# Antibody variants against a helix-turn-helix domain-containing protein from Bacillota

Target sequence: MFNIAWKGADTLLKSNEAYKLVFREYPDVVNVEQMCEMLGGISTKTGYRLLKQNKIKHFKIGRSYKIPKLHIFEYLDVVQESNA

Starting antibody Fv, numbered sequentially along each chain: VH: QVQLQQSGPRLVRPSQTLSLTCAISGDSISNLAVSWNWIRQSPSRGLEWLGYTRYSGSWRNDYAVSVKSRITVNPDTSRNQFTLQLNSVTPEDTALYYCARYYIGGFLQYWGQGTLVTVSS VL: QSALTQPASVSGSPGQSITISCTGTSSDIGRYGYVSWYQQHPDKAPKVLLYYNDLEMSGVSSRFSGSKSGNTASLTISGLQAEDQADYHCSSPSSSYPWVFGGGTKLTVL

The predicted pose of the binder on its target:
């Protein structure tokens, strides 16, 4: 079983295996609303901003954003490594 | 919809144990994406994280250094709730106590209604 | 212990913009990329407005915005309204705790 560490920000880092288990109920490719739920309930305005700014890798089918959840996991890892 | 409902006594005598319960509806205490936290608030110290319990195949706890010798946070899977026990209380433990759910990625989204606990003779 | 420093009070008039600062250290705000901001009205539990410095929660007005530079995070409220009168708390992970909080800022709308 994977180990999720919760003490301090160094303990907030998650492996891709841990994220896959935690978010197993979501499909492998999600829409913007699902991505916003996975990010803890952010607004869709903020979700679209992240996509338009290319903060989270995605593709489009017509006007619809499609986001592989692996790229959402990558975003969570990058944010946790940020220094001021 | 996730809701946290707190219960427990509002008056505790010095040297006794403060015990509070947080009942969870709309989520499972065994949710792998969350931890279950106790936070208190007083005019002199503001918001202060006390500790949590979480499930990741087994139950794990962590506690603030300031209370680590006196605190226990226990999950109760059968009742879908968790408890705070703080031993050997003093008047400095007088505070408004909250339970809260931490979501993976770094914030406390759902909070209980708060329980004002007074420690006095 | 690393408490985050906020001004005790800030005031503004309706329609103005105000900024609340949250200053920490290299062990918390300066180390990690995620500051959260909470609004607390009297007799209510705190409500998260932003996390990861500037990610808005669903249902939160776009008048709230956040930024971070070095050891200091800032919450800006534009178009100040009467219902914005509340206490505001910042938080950050630290090397020792999952969360440390600021002392809180009372915002008064004049």
């Amino acid at each position: 079983m994977f180990n999720i560490a919760w003490k301090g920000a160094d303990t907030l880092l998650k492996s891709n295996e841990a994220y896959k288990l935690v978010f197993r109920e979501y499909p492998d490719v999600v829409n913007v609303e699902q991505m916003c739920e996975m990010l803890g309930g952010i607004s869709t305005k903020t979700g679209y901003r992240l996509l338009k700014q290319n903060k989270i890798k995605h593709f489009k089918i017509g006007r619809s954003y499609k986001i592989p959840k692996l790229h959402i996991f990558e975003y969570l890892d990058v944010v946790q490594e940020s220094n001021a | 919809q996730v809701q946290l409902q707190q219960s427990g006594p509002r008056l505790v005598r010095p040297s006794q144990t403060l015990s509070l319960t947080c009942a969870i509806s709309g989520d499972s205490i065994s949710n792998l994406a969350v931890s279950w936290n106790w936070i208190r608030q007083s005019p002199s110290r503001g918001l202060e994280w006390l500790g949590y319990t979480r499930y990741s195949g087994s139950w794990r706890n962590d506690y603030a250094v300031s209370v680590k010798s006196r605190i226990t946070v226990n999950p109760d899977t059968s009742r879908n709730q968790f408890t705070l026990q703080l031993n050997s209380v003093t008047p400095e433990d007088t505070a408004l106590y909250y339970c809260a759910r931490y979501y993976i990625g770094g914030f406390l989204q759902y909070w209980g209604q708060g329980t004002l606990v007074t420690v006095s003779s | 212990q690393s408490a985050l420093t906020q001004p005790a009070s800030v005031s503004g008039s309706p329609g103005q913009s105000i900024t609340i600062s949250c200053t920490g250290t290299s062990s918390d705000i300066g180390r990690y990329g995620y500051v959260s901001w909470y609004q607390q009205h009297p007799d209510k539990a705190p409500k998260v407005l932003l996390y990861y410095n500037d990610l808005e929660m669903s249902g939160v007005s776009s008048r709230f915005s956040g930024s971070k530079s070095g050891n200091t995070a800032s919450l800006t409220i534009s178009g100040l309204q009467a219902e914005d009168q509340a206490d505001y708390h910042c938080s950050s992970p630290s090397s020792s705790y999952p969360w440390v909080f600021g002392g809180g800022t009372k915002l008064t709308v004049l």

The structures and binding effects described here, however plausible, are computed rather than measured.

## Heavy-chain CDR-H2 and CDR-H3

The starting design cannot be placed reliably on the target, so the contacts of heavy-chain Y52, in CDR-H2, are unknown. Is Y52L predicted to be deleterious to binding?

No, it is about neutral. The placement stays uncertain, leaving no contacts to interpret, and the starting design remains the incumbent.

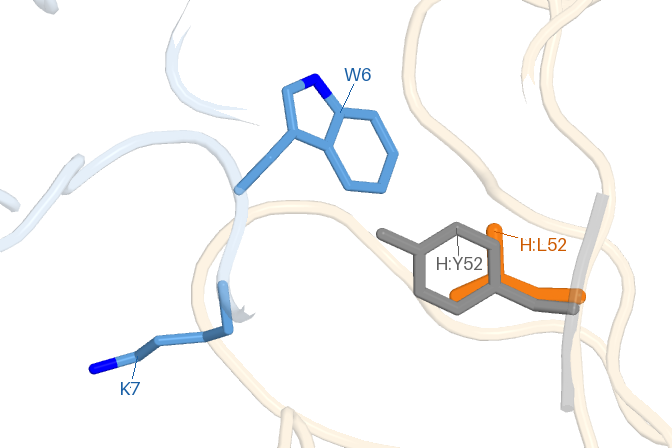
Heavy-chain Y52L, with the old side chain in gray, the new in orange, and target W6 and K7 in blue. Only one of the repeated predictions is pictured each time, with dashes for its possible hydrogen bonds; some don't hold up in repeat predictions, and the text doesn't count them.

Heavy-chain R54 in CDR-H2 and I104 in CDR-H3 likewise have no known partners. Do R54V and I104L together help or harm predicted binding?

They help, and both swaps carry forward. The antibody now has a defined placement, with heavy-chain V54 against target W6 and heavy-chain L104 among target W6, L13, Y19 and F23. Leucine plausibly suits this hydrophobic cluster, though neither swap can be credited alone.

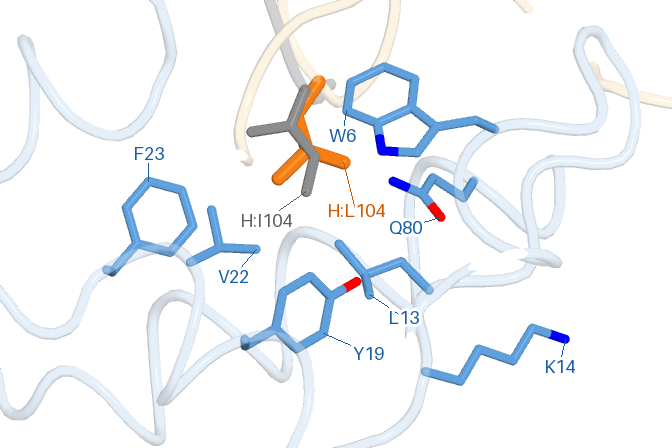
Heavy-chain I104L with target W6, L13, Y19 and F23.

Heavy-chain F107, in CDR-H3, rests on target G40. With F107L, would you expect a stronger or weaker binder?

Much stronger, by prediction, and this design becomes the incumbent. Leucine still meets target G40, but the antibody shifts. Heavy-chain Y103 reaches target F23, and light-chain Y34 and Y52 trade packing contacts for hydrogen bonds to the target backbone at L76 and Y75, respectively. The smaller side chain may let the antibody settle better against this glycine loop.

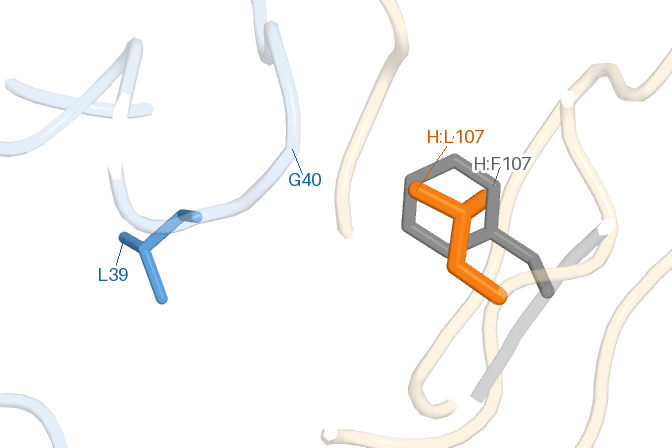
Heavy-chain F107L with target L39 and G40.

## The light-chain loops and CDR-H3

Light-chain L55 in CDR-L2 lies against target T46, L50 and Y75, while light-chain P93 in CDR-L3 meets target G8. Is combining L55A and P93Q predicted to be deleterious?

Yes, severely, and the incumbent stays. The complex can no longer be modelled reliably. Alanine may leave a hydrophobic patch uncovered, and losing proline may loosen CDR-L3, but the two effects cannot be separated.

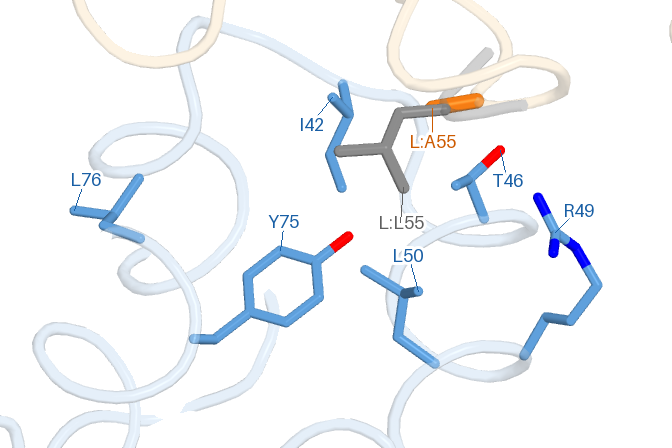
Light-chain L55A with target T46, L50 and Y75.

Heavy-chain Y103 in CDR-H3 contacts target F23, M38 and G40 and hydrogen-bonds to the M38 backbone. Light-chain Y32 in CDR-L1 rests on target A9. Does pairing heavy-chain Y103I with light-chain Y32K help or harm?

It harms predicted binding, so neither swap is kept. Isoleucine only grazes target M38 and G40, while the lysine forms a salt bridge with target D77. Losing the ring and hydroxyl of heavy-chain Y103 may outweigh that gain, although either swap could be responsible.

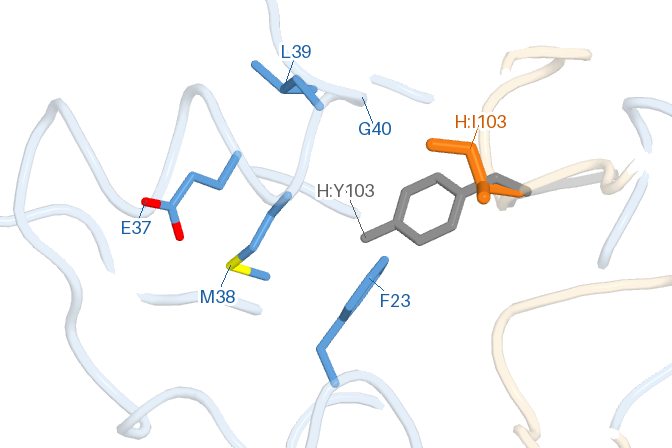
Heavy-chain Y103I with target F23, M38 and G40.

## The heavy-chain loops around target W6 and V22

Heavy-chain V54, in CDR-H2, now just brushes target I4. Would V54R give a stronger or weaker binder?

Weaker, according to the prediction, so valine stays. Arginine lies against target W6, but the antibody moves: heavy-chain Y52 and light-chain P98 lose their packing on that tryptophan, and light-chain Y52 loses its hydrogen bond to target Y75. In this incumbent, accommodating the long side chain seems to cost contacts elsewhere.

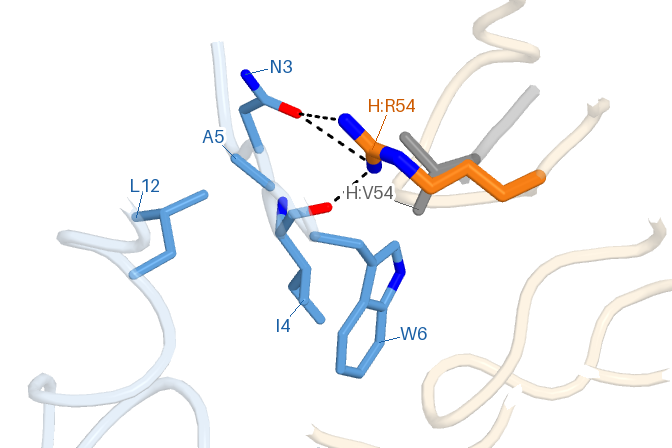
Heavy-chain V54R with target I4, A5 and W6.

Starting from the same faint contact with target I4, is heavy-chain V54A deleterious to binding?

No, it is predicted to be neutral, and the incumbent stands. Alanine makes no lasting contact, and light-chain P98 comes away from target W6. The valine side chain apparently contributes little here.

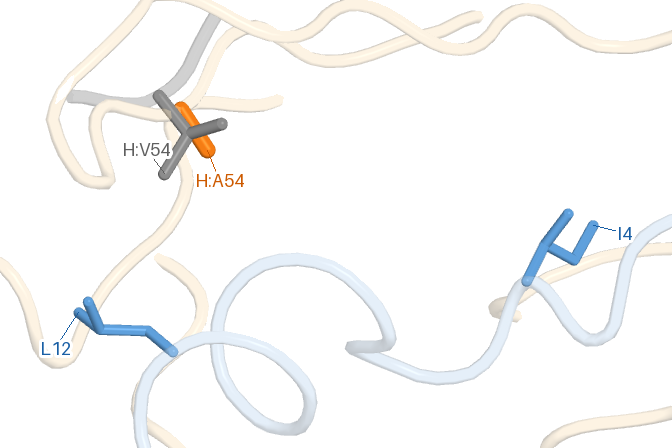
Heavy-chain V54A with target I4 and L12.

In CDR-H1, heavy-chain L32 touches target F2, L21 and V22, and heavy-chain A33 touches target F23. Do L32P and A33L together help or harm predicted binding?

Neither, really, and they are not retained. Proline keeps only target V22, while the new leucine spans target L13, V22 and F23. The antibody shifts and sheds other contacts, including that between heavy-chain L104 and target F23, so gains and losses may cancel.

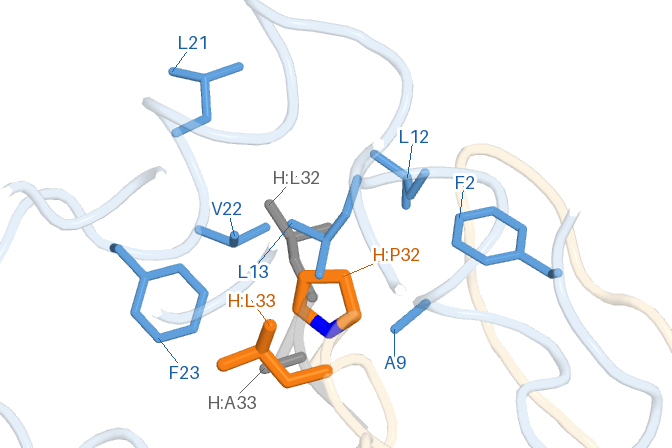
Heavy-chain L32P and A33L with target F2, L13, L21, V22 and F23.

Heavy-chain Y102, in CDR-H3, leans on target W6. If Y102Q were made, would you call the result a stronger or weaker binder?

Stronger, as computed, and it becomes the incumbent. Glutamine still meets target W6. As the antibody resettles, heavy-chain L104 reaches target L76, and light-chain Y34 and Y52 reach target V79, though some contacts lapse, including the hydrogen bond to target L76. The slimmer, flexible side chain may give its neighbours room to fit.

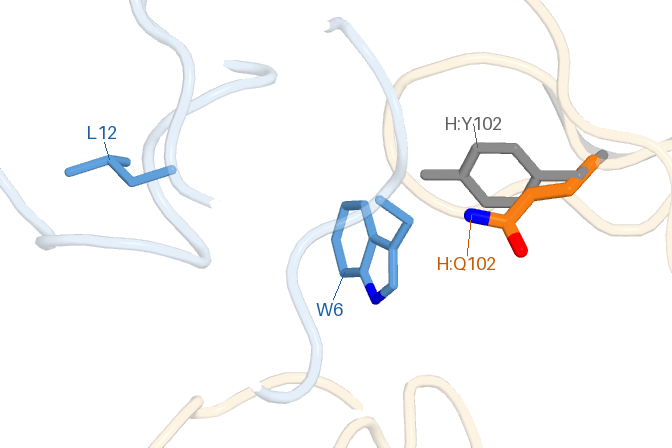
Heavy-chain Y102Q with target W6 and L12.

Heavy-chain L32, in CDR-H1, now only skims target F2, I4, L21 and V22. Is L32F deleterious?

No, its predicted effect is neutral, and leucine stays. Phenylalanine sits against target L12 and L21 as the antibody shifts. The contacts do not explain why this firmer packing brings no benefit.

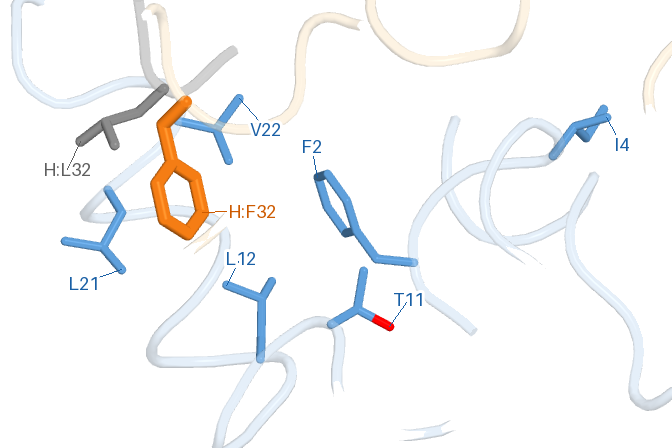
Heavy-chain L32F with target F2, I4, L12, L21 and V22.

## CDR-L1 and CDR-H2

Light-chain Y34, in CDR-L1, contacts target W6 and V79. Put plainly, does Y34R help or harm?

Neither, in the prediction, so the incumbent is unchanged. Arginine hydrogen-bonds to the backbone of target L76 and forms a salt bridge with target D77. Light-chain Y52 also leaves target V79 and gains contacts at target Y75 and L76. The new polar interactions seem only to repay the lost packing.

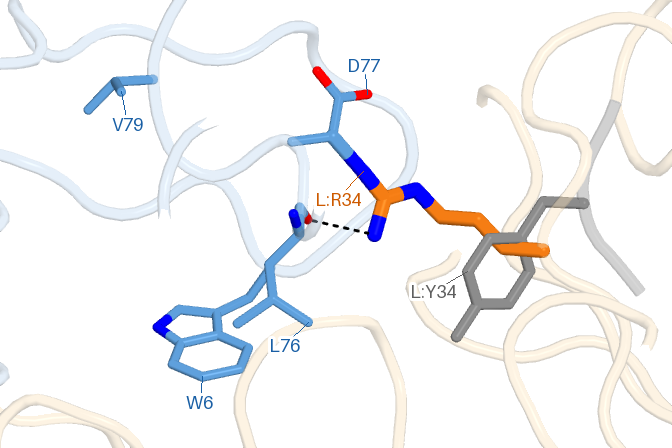
Light-chain Y34R with target W6, L76, D77 and V79.

Heavy-chain Y52, in CDR-H2, makes glancing contact with target A5 and W6. Would Y52W make a stronger or weaker binder?

Neither; predicted binding is comparable, and tyrosine stays. The larger ring covers target A5, W6 and K7, but light-chain Y34 and Y52 both lose target V79. A gain on one chain may be offset on the other.

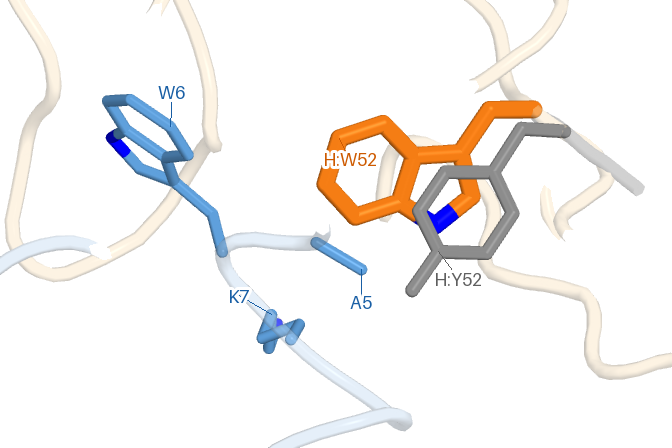
Heavy-chain Y52W with target A5, W6 and K7.

Heavy-chain V54, in the same loop, lightly touches target A5 in this incumbent. Is V54R deleterious to binding?

No, it is predicted to be advantageous, and it carries forward. Arginine hydrogen-bonds to the backbone of target A5 and lies along A5 and W6. The antibody shifts, bringing heavy-chain L104 onto target W6 and Y19, and heavy-chain L32 onto target L21. The earlier, unfavorable V54R design differs only in having tyrosine at heavy-chain 102. Since both positions touch target W6, glutamine perhaps leaves room for arginine where tyrosine does not.

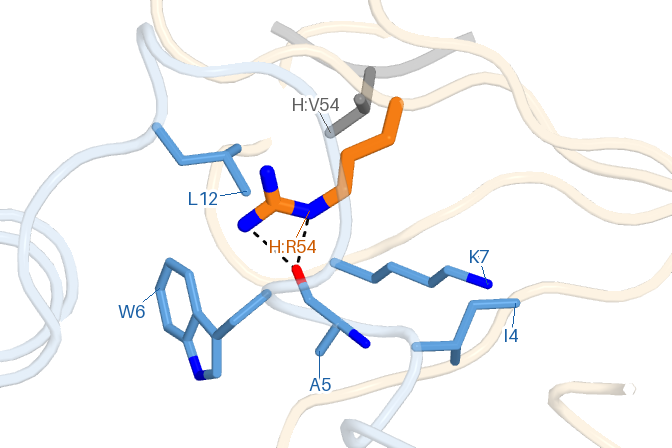
Heavy-chain V54R with target A5, W6 and K7.

## Light-chain CDR-L2

Light-chain Y52 lies across target Y75 and V79. Does Y52I help or harm predicted binding?

It harms, and the incumbent holds. Isoleucine keeps only target V79. The shifted light chain gains contacts nearby, but heavy-chain L104 loses target L76, and heavy-chain G105 loses its backbone hydrogen bond to target Q80. The broad ring probably spans this helix in a way that also helps position CDR-H3.

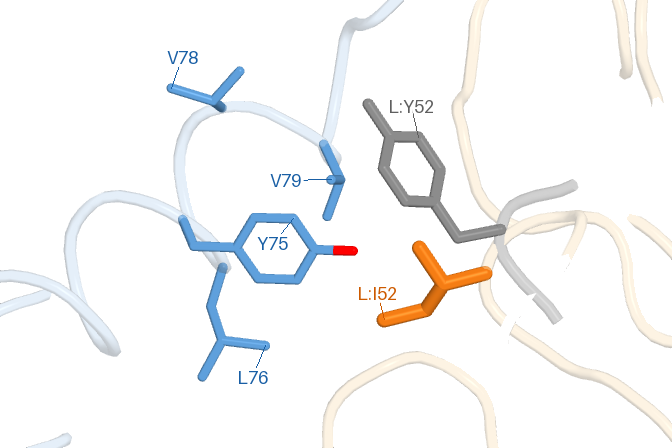
Light-chain Y52I with target Y75, L76 and V79.

Light-chain E56 hydrogen-bonds through its backbone to target S43 and T46. With E56Y, would you expect a stronger or weaker binder?

Neither; computed binding is much as before, and the swap is not kept. The bond to target S43 survives, while that to T46 goes. Light-chain D54 gains packing against target R49, and some other contacts fade. Because position 56 works through its backbone, its side chain may matter little.

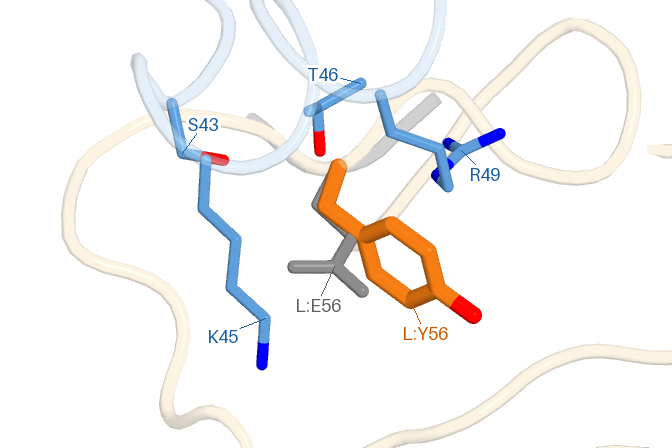
Light-chain E56Y with target S43, T46 and R49.

## The whole interface

The best design overall carries heavy-chain Y102Q, I104L and F107L, with heavy-chain R54 as at the start and the light chain unchanged. It is predicted to bind far better than the starting design.

Its sequence: VH: QVQLQQSGPRLVRPSQTLSLTCAISGDSISNLAVSWNWIRQSPSRGLEWLGYTRYSGSWRNDYAVSVKSRITVNPDTSRNQFTLQLNSVTPEDTALYYCARQYLGGLLQYWGQGTLVTVSS VL: QSALTQPASVSGSPGQSITISCTGTSSDIGRYGYVSWYQQHPDKAPKVLLYYNDLEMSGVSSRFSGSKSGNTASLTISGLQAEDQADYHCSSPSSSYPWVFGGGTKLTVL

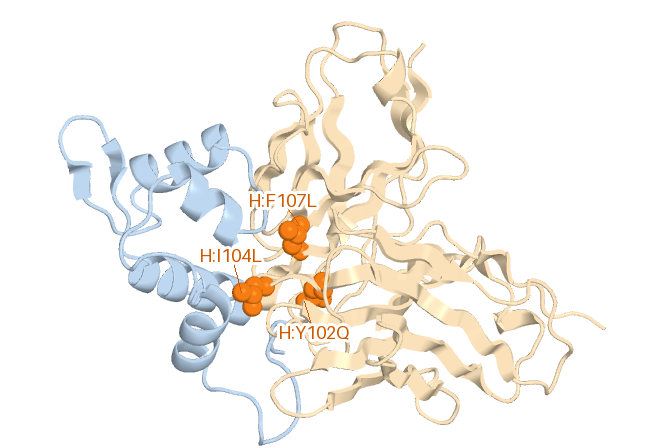
The whole final complex, with the target pale blue, the antibody pale orange, and side chains that differ from the start as orange spheres.

The predictions favor an interface carried by CDR-H3 and CDR-L2. In CDR-H3, they favor leucine over phenylalanine at heavy-chain 107, against target G40, and glutamine over tyrosine at heavy-chain 102. With that glutamine present, arginine is preferred at heavy-chain 54, beside target A5 and W6. On the light chain, aromatic Y52 suits target Y75 and V79, while D54 pairs its negative charge with target R49 and the CDR-L2 backbone bonds to target G41 and S43.

Other preferences rest on paired swaps and are less certain: hydrophobic heavy-chain L104 among target W6, Y19, F23 and L76, heavy-chain Y103 bonding to the target M38 backbone, and light-chain L55 covering target T46 and L50.

The predictions argue against combining heavy-chain R54 with Y102, against light-chain Y52I, against heavy-chain Y103I with light-chain Y32K, and especially against light-chain L55A with P93Q. Extra bulk at heavy-chain 32 or 52, or a salt bridge from light-chain 34, brings no predicted gain, so a new contact is best judged alongside what moves elsewhere.